Mutations at the interface of a nanobody designed against a YlxR family protein

The starting design is a 120-residue nanobody modelled against a YlxR family protein from Atribacterota, with its three CDR loops lying along a target helix and neighbouring strand and loop residues. All structures and binding effects described here are inferred by computation, not observed in experiments.

Target sequence: MARKIPIRTCIGCRERKEKKALIRLVKGEEGIEIDPTGKKAGRGFYLCPRRECIDKLNLKNLSHALRAEVREEELKKLKEVLGSYVESQEKEVNNV

Starting design: QVQLVESGGGLVQAGGSLRLSCAASGFTASNPNMAWFRRAPGKEREFVAYIIGPIGYTEYTDSVKGRFTISRDHAKNTVSLQMNSLRPEDTAVYYCAKFLHVGGELRWYWGQGTRVTVSA

Numbering is sequential along each chain and follows no antibody scheme. CDR1 meets target Y85, E92 and N95, while CDR2 spans target E33, I34 and P36 and the helix at K77, V81 and S84. In CDR3, binder F99 rests against target P36 and Y85, and binder H101 lies among target I23, P49, Y85 and Q89. All mutations are in the binder, and the starting design is the first running best.

Step 1. W108F shrinks a CDR3 aromatic that lies against target P36 and T37. The variant ranks about the same, and the running best is unchanged. Phenylalanine keeps both contacts, which suggests that one ring suffices on this target loop. Elsewhere, binder T28 loses contact with target N95.

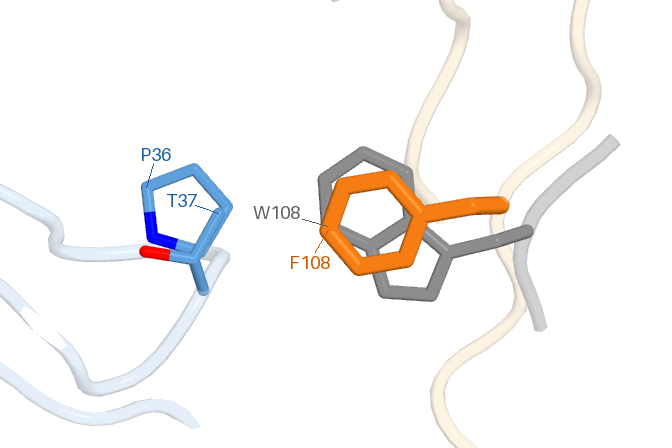
W108F beside target P36 and T37, with the old side chain in gray, the new one in orange and target residues in blue. These views use one predicted model apiece and draw its polar contacts as dashes; some don't hold up in repeat predictions, and the text doesn't count them.

Step 2. T28H changes the CDR1 residue touching target N95, and F99M replaces the ring against target P36 and Y85. The predicted effect is negative, and neither is kept. The variant cannot be placed reliably on the target. Flexible methionine may be a poor substitute for a flat ring, but the two effects cannot be separated.

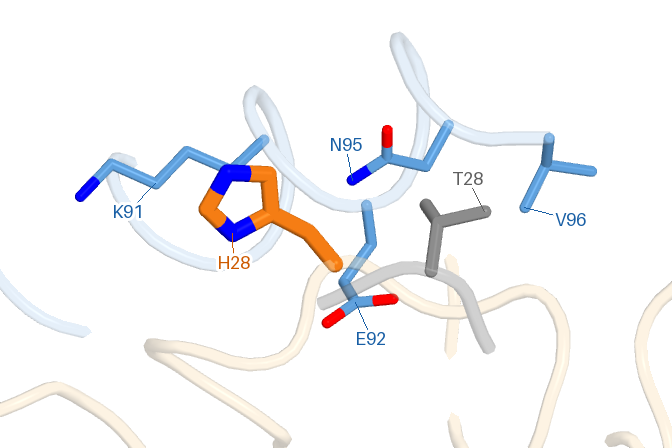
T28H near target K91, E92, N95 and V96.

Step 3. Y57N removes a CDR2 ring from target K77 and V81, while F99L removes the ring from target P36 and Y85. The pair ranks lower and is dropped. Its binding pose is uncertain, so the loss of aromatic surface at two sites is only a plausible cause.

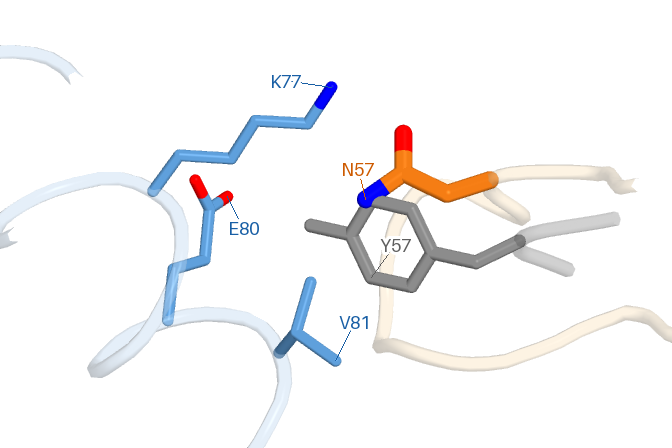
Y57N with target K77, E80 and V81.

Step 4. N33Y enlarges a CDR1 residue touching target Y85, and L100G removes a CDR3 side chain touching target E92. Together they are predicted to weaken binding, so the starting design remains the running best. No dependable pose emerges. Tyrosine may crowd the space beside target Y85, although it is not tested alone.

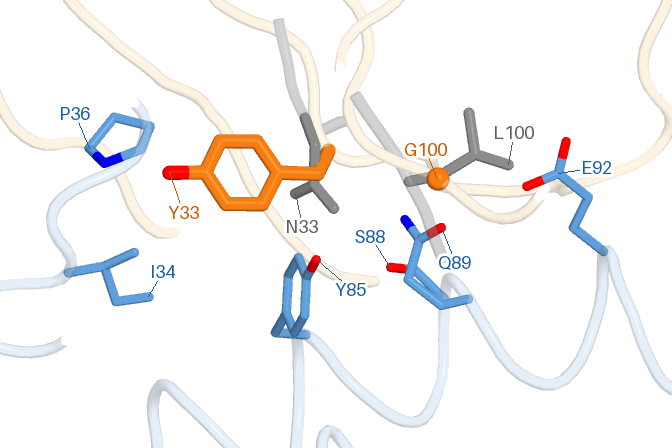
N33Y and L100G among target I34, P36, Y85, S88, Q89 and E92.

Step 5. N31L replaces a polar CDR1 residue resting on target E92. The variant is superior by the score and becomes the running best. The leucine has no consistent target partner, but binder N33 gains a hydrogen bond to target S88, and binder I55 gains contact and a backbone hydrogen bond with target S84. Binder H101 loses its packing against target Q89. The benefit probably comes indirectly, from the loops settling differently on the helix.

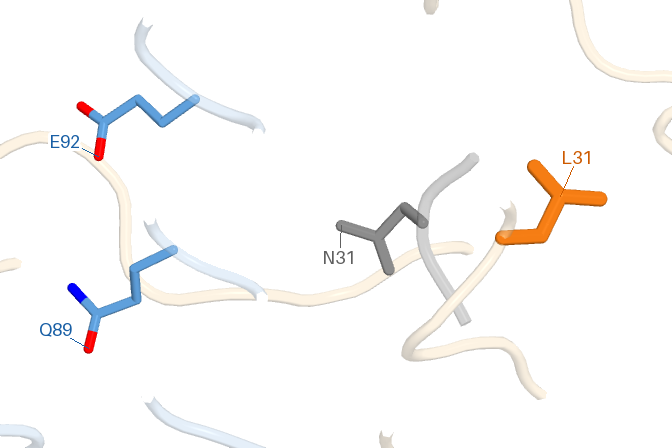
N31L beside target Q89 and E92.

Step 6. I52L alters the branching of a CDR2 residue against target I34 and Y85, and L100G removes a side chain that now only grazes target Y85. The variant ranks far higher, and both mutations are carried forward. Binder L52 keeps both partners and adds a backbone hydrogen bond to target S84, while G100 stays marginal. Hydrogen bonds also form from the binder's L31 backbone to target S88 and from binder N33 to the target's Y85 backbone, replacing N33's bond to S88. Closer backbone pairing with the helix may explain the gain, but neither mutation can be credited alone.

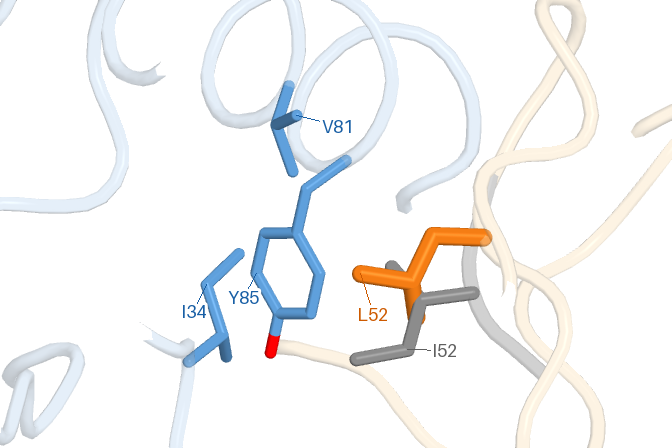
I52L with target I34, V81 and Y85.

Step 7. F27N, Y57D, V102Y and G104N are applied together. Beforehand, F27 contacts target E90 and Y57 covers target K77 and V81, whereas V102 only brushes target E90, and G104 target K20 and A21. The predicted effect is strongly negative, and all are discarded. The model settles on no trustworthy arrangement. One possible contributor is aspartate at binder position 57, which gives up the ring and brings negative charge near target E80.

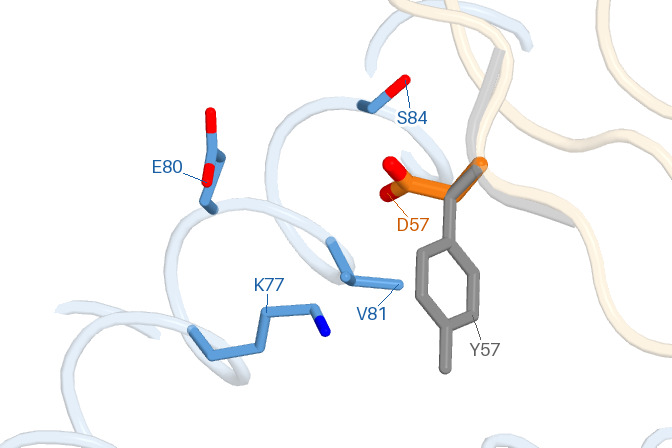
Y57D, with the variant laid onto the earlier design's pose, near target K77, E80, V81 and S84.

Step 8. L31N changes a residue whose backbone bonds to target S88, and I55G removes a side chain lying on target E80, V81 and S84. E59V replaces an acid next to target E33, and W108F trims the ring on target P36. The combination is predicted to strengthen binding and becomes the running best. Binder N31 and G55 retain the backbone hydrogen bonds, F108 stays on target P36, and V59 touches target E33 without opposing its charge. Binder Y57 extends onto target E80 and S84, and binder H101 bonds to the backbone of target K20. Relief of charge repulsion is a likely contribution, though it is not isolated.

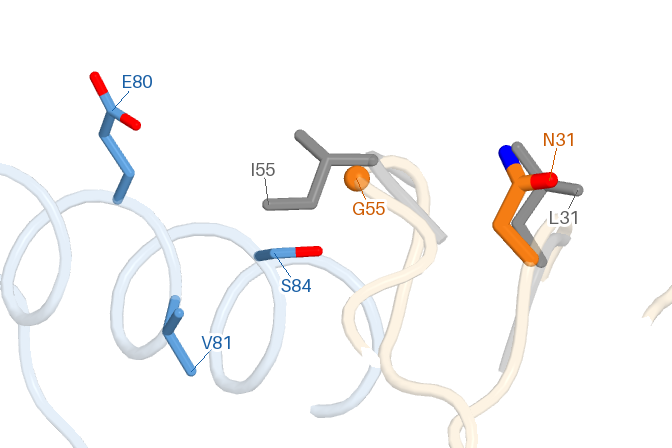
I55G and L31N, shown with target E80, V81 and S84.

Step 9. T28V and P32H alter CDR1, where T28 now has no stable target contact and P32 only skims target S88. The predicted effect is neutral, and neither is retained. Binder H32 reaches target S88, K91 and E92, and binder N31 meets K91, but binder P54 leaves target S84. The added contacts bring no evident net benefit.

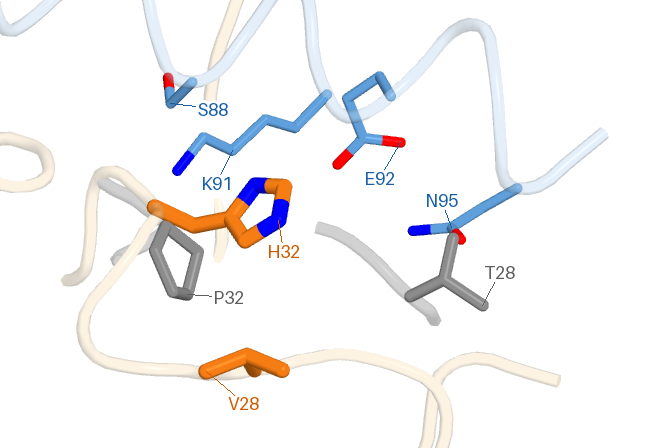
P32H and T28V along target S88, K91, E92 and N95.

Step 10. F99N puts a small amide in place of the ring against target P36 and Y85. The variant is far inferior by the score and is rejected. It yields no reliable pose, but here the loss traces to a single mutation. Proline and tyrosine rings offer nonpolar faces that probably suit phenylalanine much better than asparagine, a reading consistent with steps 2 and 3.

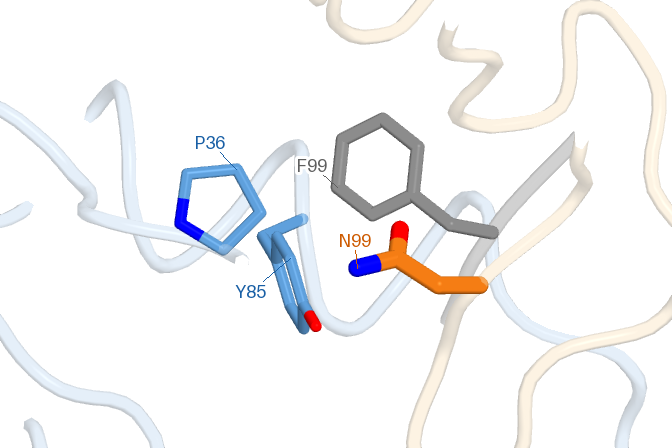
F99N beside target P36 and Y85.

Step 11. G55Y and Y57S change CDR2, where G55 bonds through its backbone to target S84 and Y57 covers target K77, E80, V81 and S84. H101W and L106W change CDR3, where H101 hydrogen-bonds to target K20, L22 and Y85, and L106 pairs backbones with K20. The variant ranks far lower and is set aside. Its placement is unresolved. Three bulky additions may overfill the interface while serine uncovers the helix, but the cause cannot be assigned.

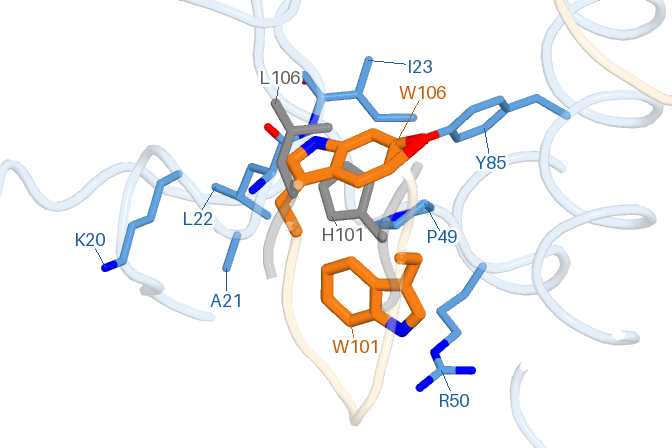
H101W and L106W among target K20, A21, L22, I23, P49, R50 and Y85.

Step 12. G53D adds an acid where glycine lightly touches target S84 and S88, and Y57R replaces the ring on target K77, E80, V81 and S84. The pair is predicted to weaken binding greatly and is not kept. Binder R57 bonds to the backbone of target I32 but gives up the helix packing and sits near the positive target K77. Binder D53 only grazes target S84, to which binder L52 and G55 both lose their backbone hydrogen bonds. Repulsion and a loosened hold on the helix probably both contribute.

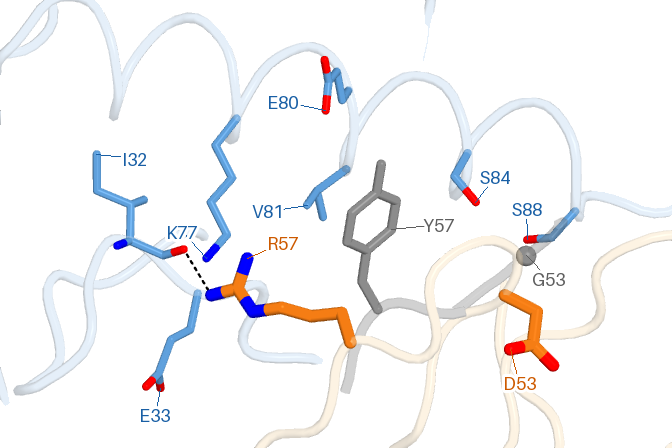
Y57R and G53D with target I32, E33, K77, E80, V81, S84 and S88.

Step 13. P32T replaces the proline skimming target S88, and L52I restores isoleucine at a position now making just a backbone hydrogen bond to target S84. The predicted effect is positive, and this variant becomes the running best. Binder I52 keeps that bond and nestles against target I34, V81, S84 and Y85. Binder T32 brushes target S88 and E92, and binder P54 shifts from target S84 to S88 and K91. Better packing is a plausible reason, but the opposite exchange accompanies a gain in step 6, so any preference for isoleucine may depend on its neighbours.

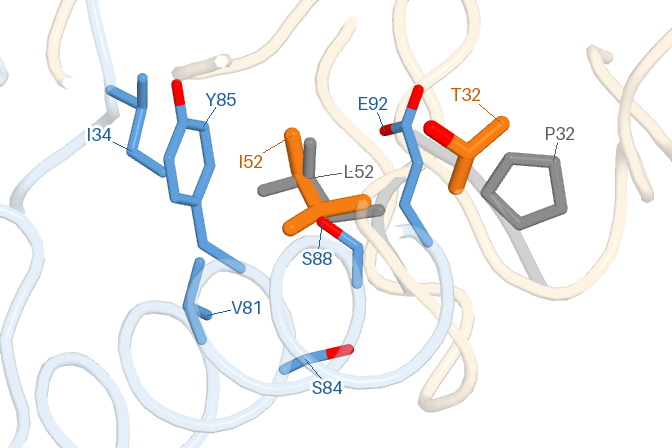
L52I and P32T with target I34, V81, S84, Y85, S88 and E92.

Step 14. N31I and P54S change residues touching target K91, with P54 also on target E87 and S88. V59E returns an acid beside target E33, and H101R replaces the histidine enclosed by target A21, I23, P49 and Y85. The variant is far inferior by the score, and the running best stands. Binder R101 keeps the bonds to the target's K20 and L22 backbone but loses A21, I23 and Y85. Binder I31 has no lasting contact, and S54 trades the proline's packing for a backbone bond to target S84. Lost packing and renewed repulsion between binder E59 and target E33 may share responsibility.

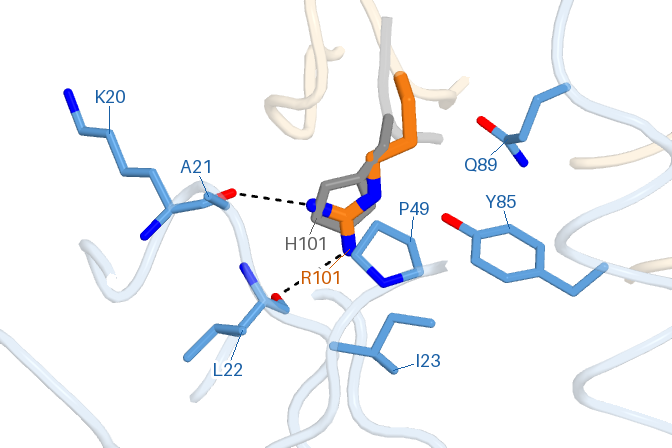
H101R among target K20, A21, L22, I23, P49, Y85 and Q89.

Step 15. Y50M replaces a CDR2 tyrosine that lies on target I34 and P36 and bonds to the I34 backbone. H101Y enlarges the ring that bonds to target K20, L22 and Y85. The predicted effect is strongly negative, and both are dropped. Binder M50 preserves the packing but loses the hydrogen bond. Binder Y101 still bonds to target L22 and Y85 but no longer to K20. Each site thus loses a bond to the target backbone, which nonpolar contact apparently does not replace.

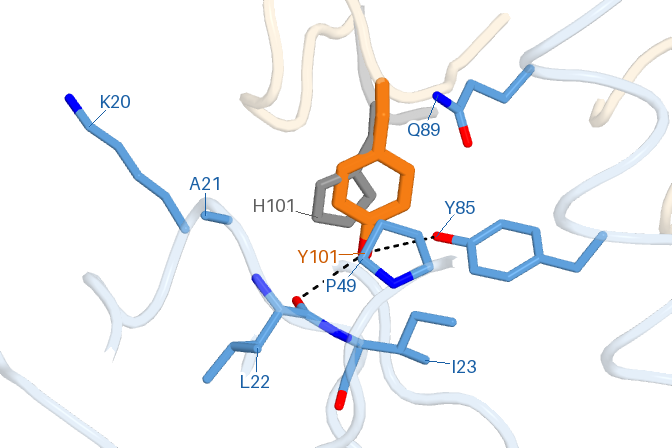
H101Y among target K20, A21, L22, I23, P49, Y85 and Q89.

Step 16. N31E introduces an acid where asparagine touches target K91, and Y57I replaces the ring spanning target K77, E80, V81 and S84. The variant ranks lower and is not adopted. Binder E31 touches K91 without forming a salt bridge, and binder I57 reaches only target E80 and V81. Binder Y50 and I52 both lose target I34, which suggests that the smaller side chain at position 57 may unsettle CDR2 more widely.

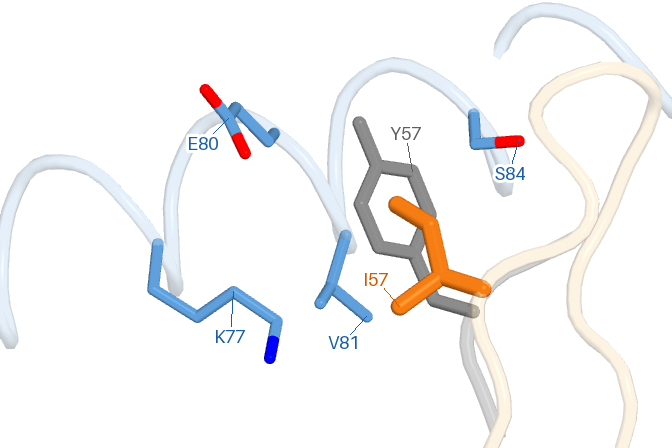
Y57I with target K77, E80, V81 and S84.

The best design overall comes from step 13. It ranks far higher than the start, and its interface is predicted with confidence. It carries P32T, I55G, E59V, L100G and W108F, with positions 31 and 52 back at their starting residues.

Final design: QVQLVESGGGLVQAGGSLRLSCAASGFTASNTNMAWFRRAPGKEREFVAYIIGPGGYTVYTDSVKGRFTISRDHAKNTVSLQMNSLRPEDTAVYYCAKFGHVGGELRFYWGQGTRVTVSA

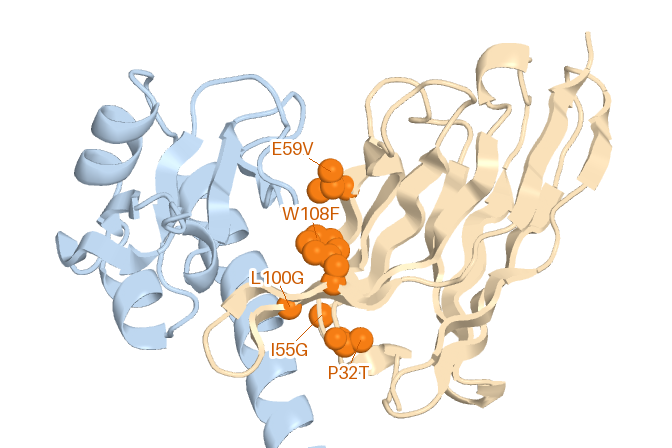
The final complex, with the target in pale blue, the binder in pale orange and side chains that differ from the start as orange spheres.

The predictions favor an interface carried by CDR2 and CDR3. In CDR3, they favor phenylalanine at 99 against target P36 and Y85, and histidine at 101, a compact polar ring that bonds to target Y85 and the backbone of K20 and L22. In CDR2, they favor tyrosine at 50 for its bond to the target's I34 backbone, a branched hydrophobic residue at 52, and tyrosine at 57 across the helix. Backbone hydrogen bonds from binder positions 52 and 55 to target S84 complete this contact. Glycine at 55 and 100 and an uncharged residue at 59 accompany gains, and either phenylalanine or tryptophan serves at 108.

The predictions disfavor replacing the binder's rings at 50, 57 or 99, enlarging its H101, and placing like charges near target E33 or K77. Of these cautions, only the one at position 99 is supported by a mutation tested alone, and the others are inferred from combinations.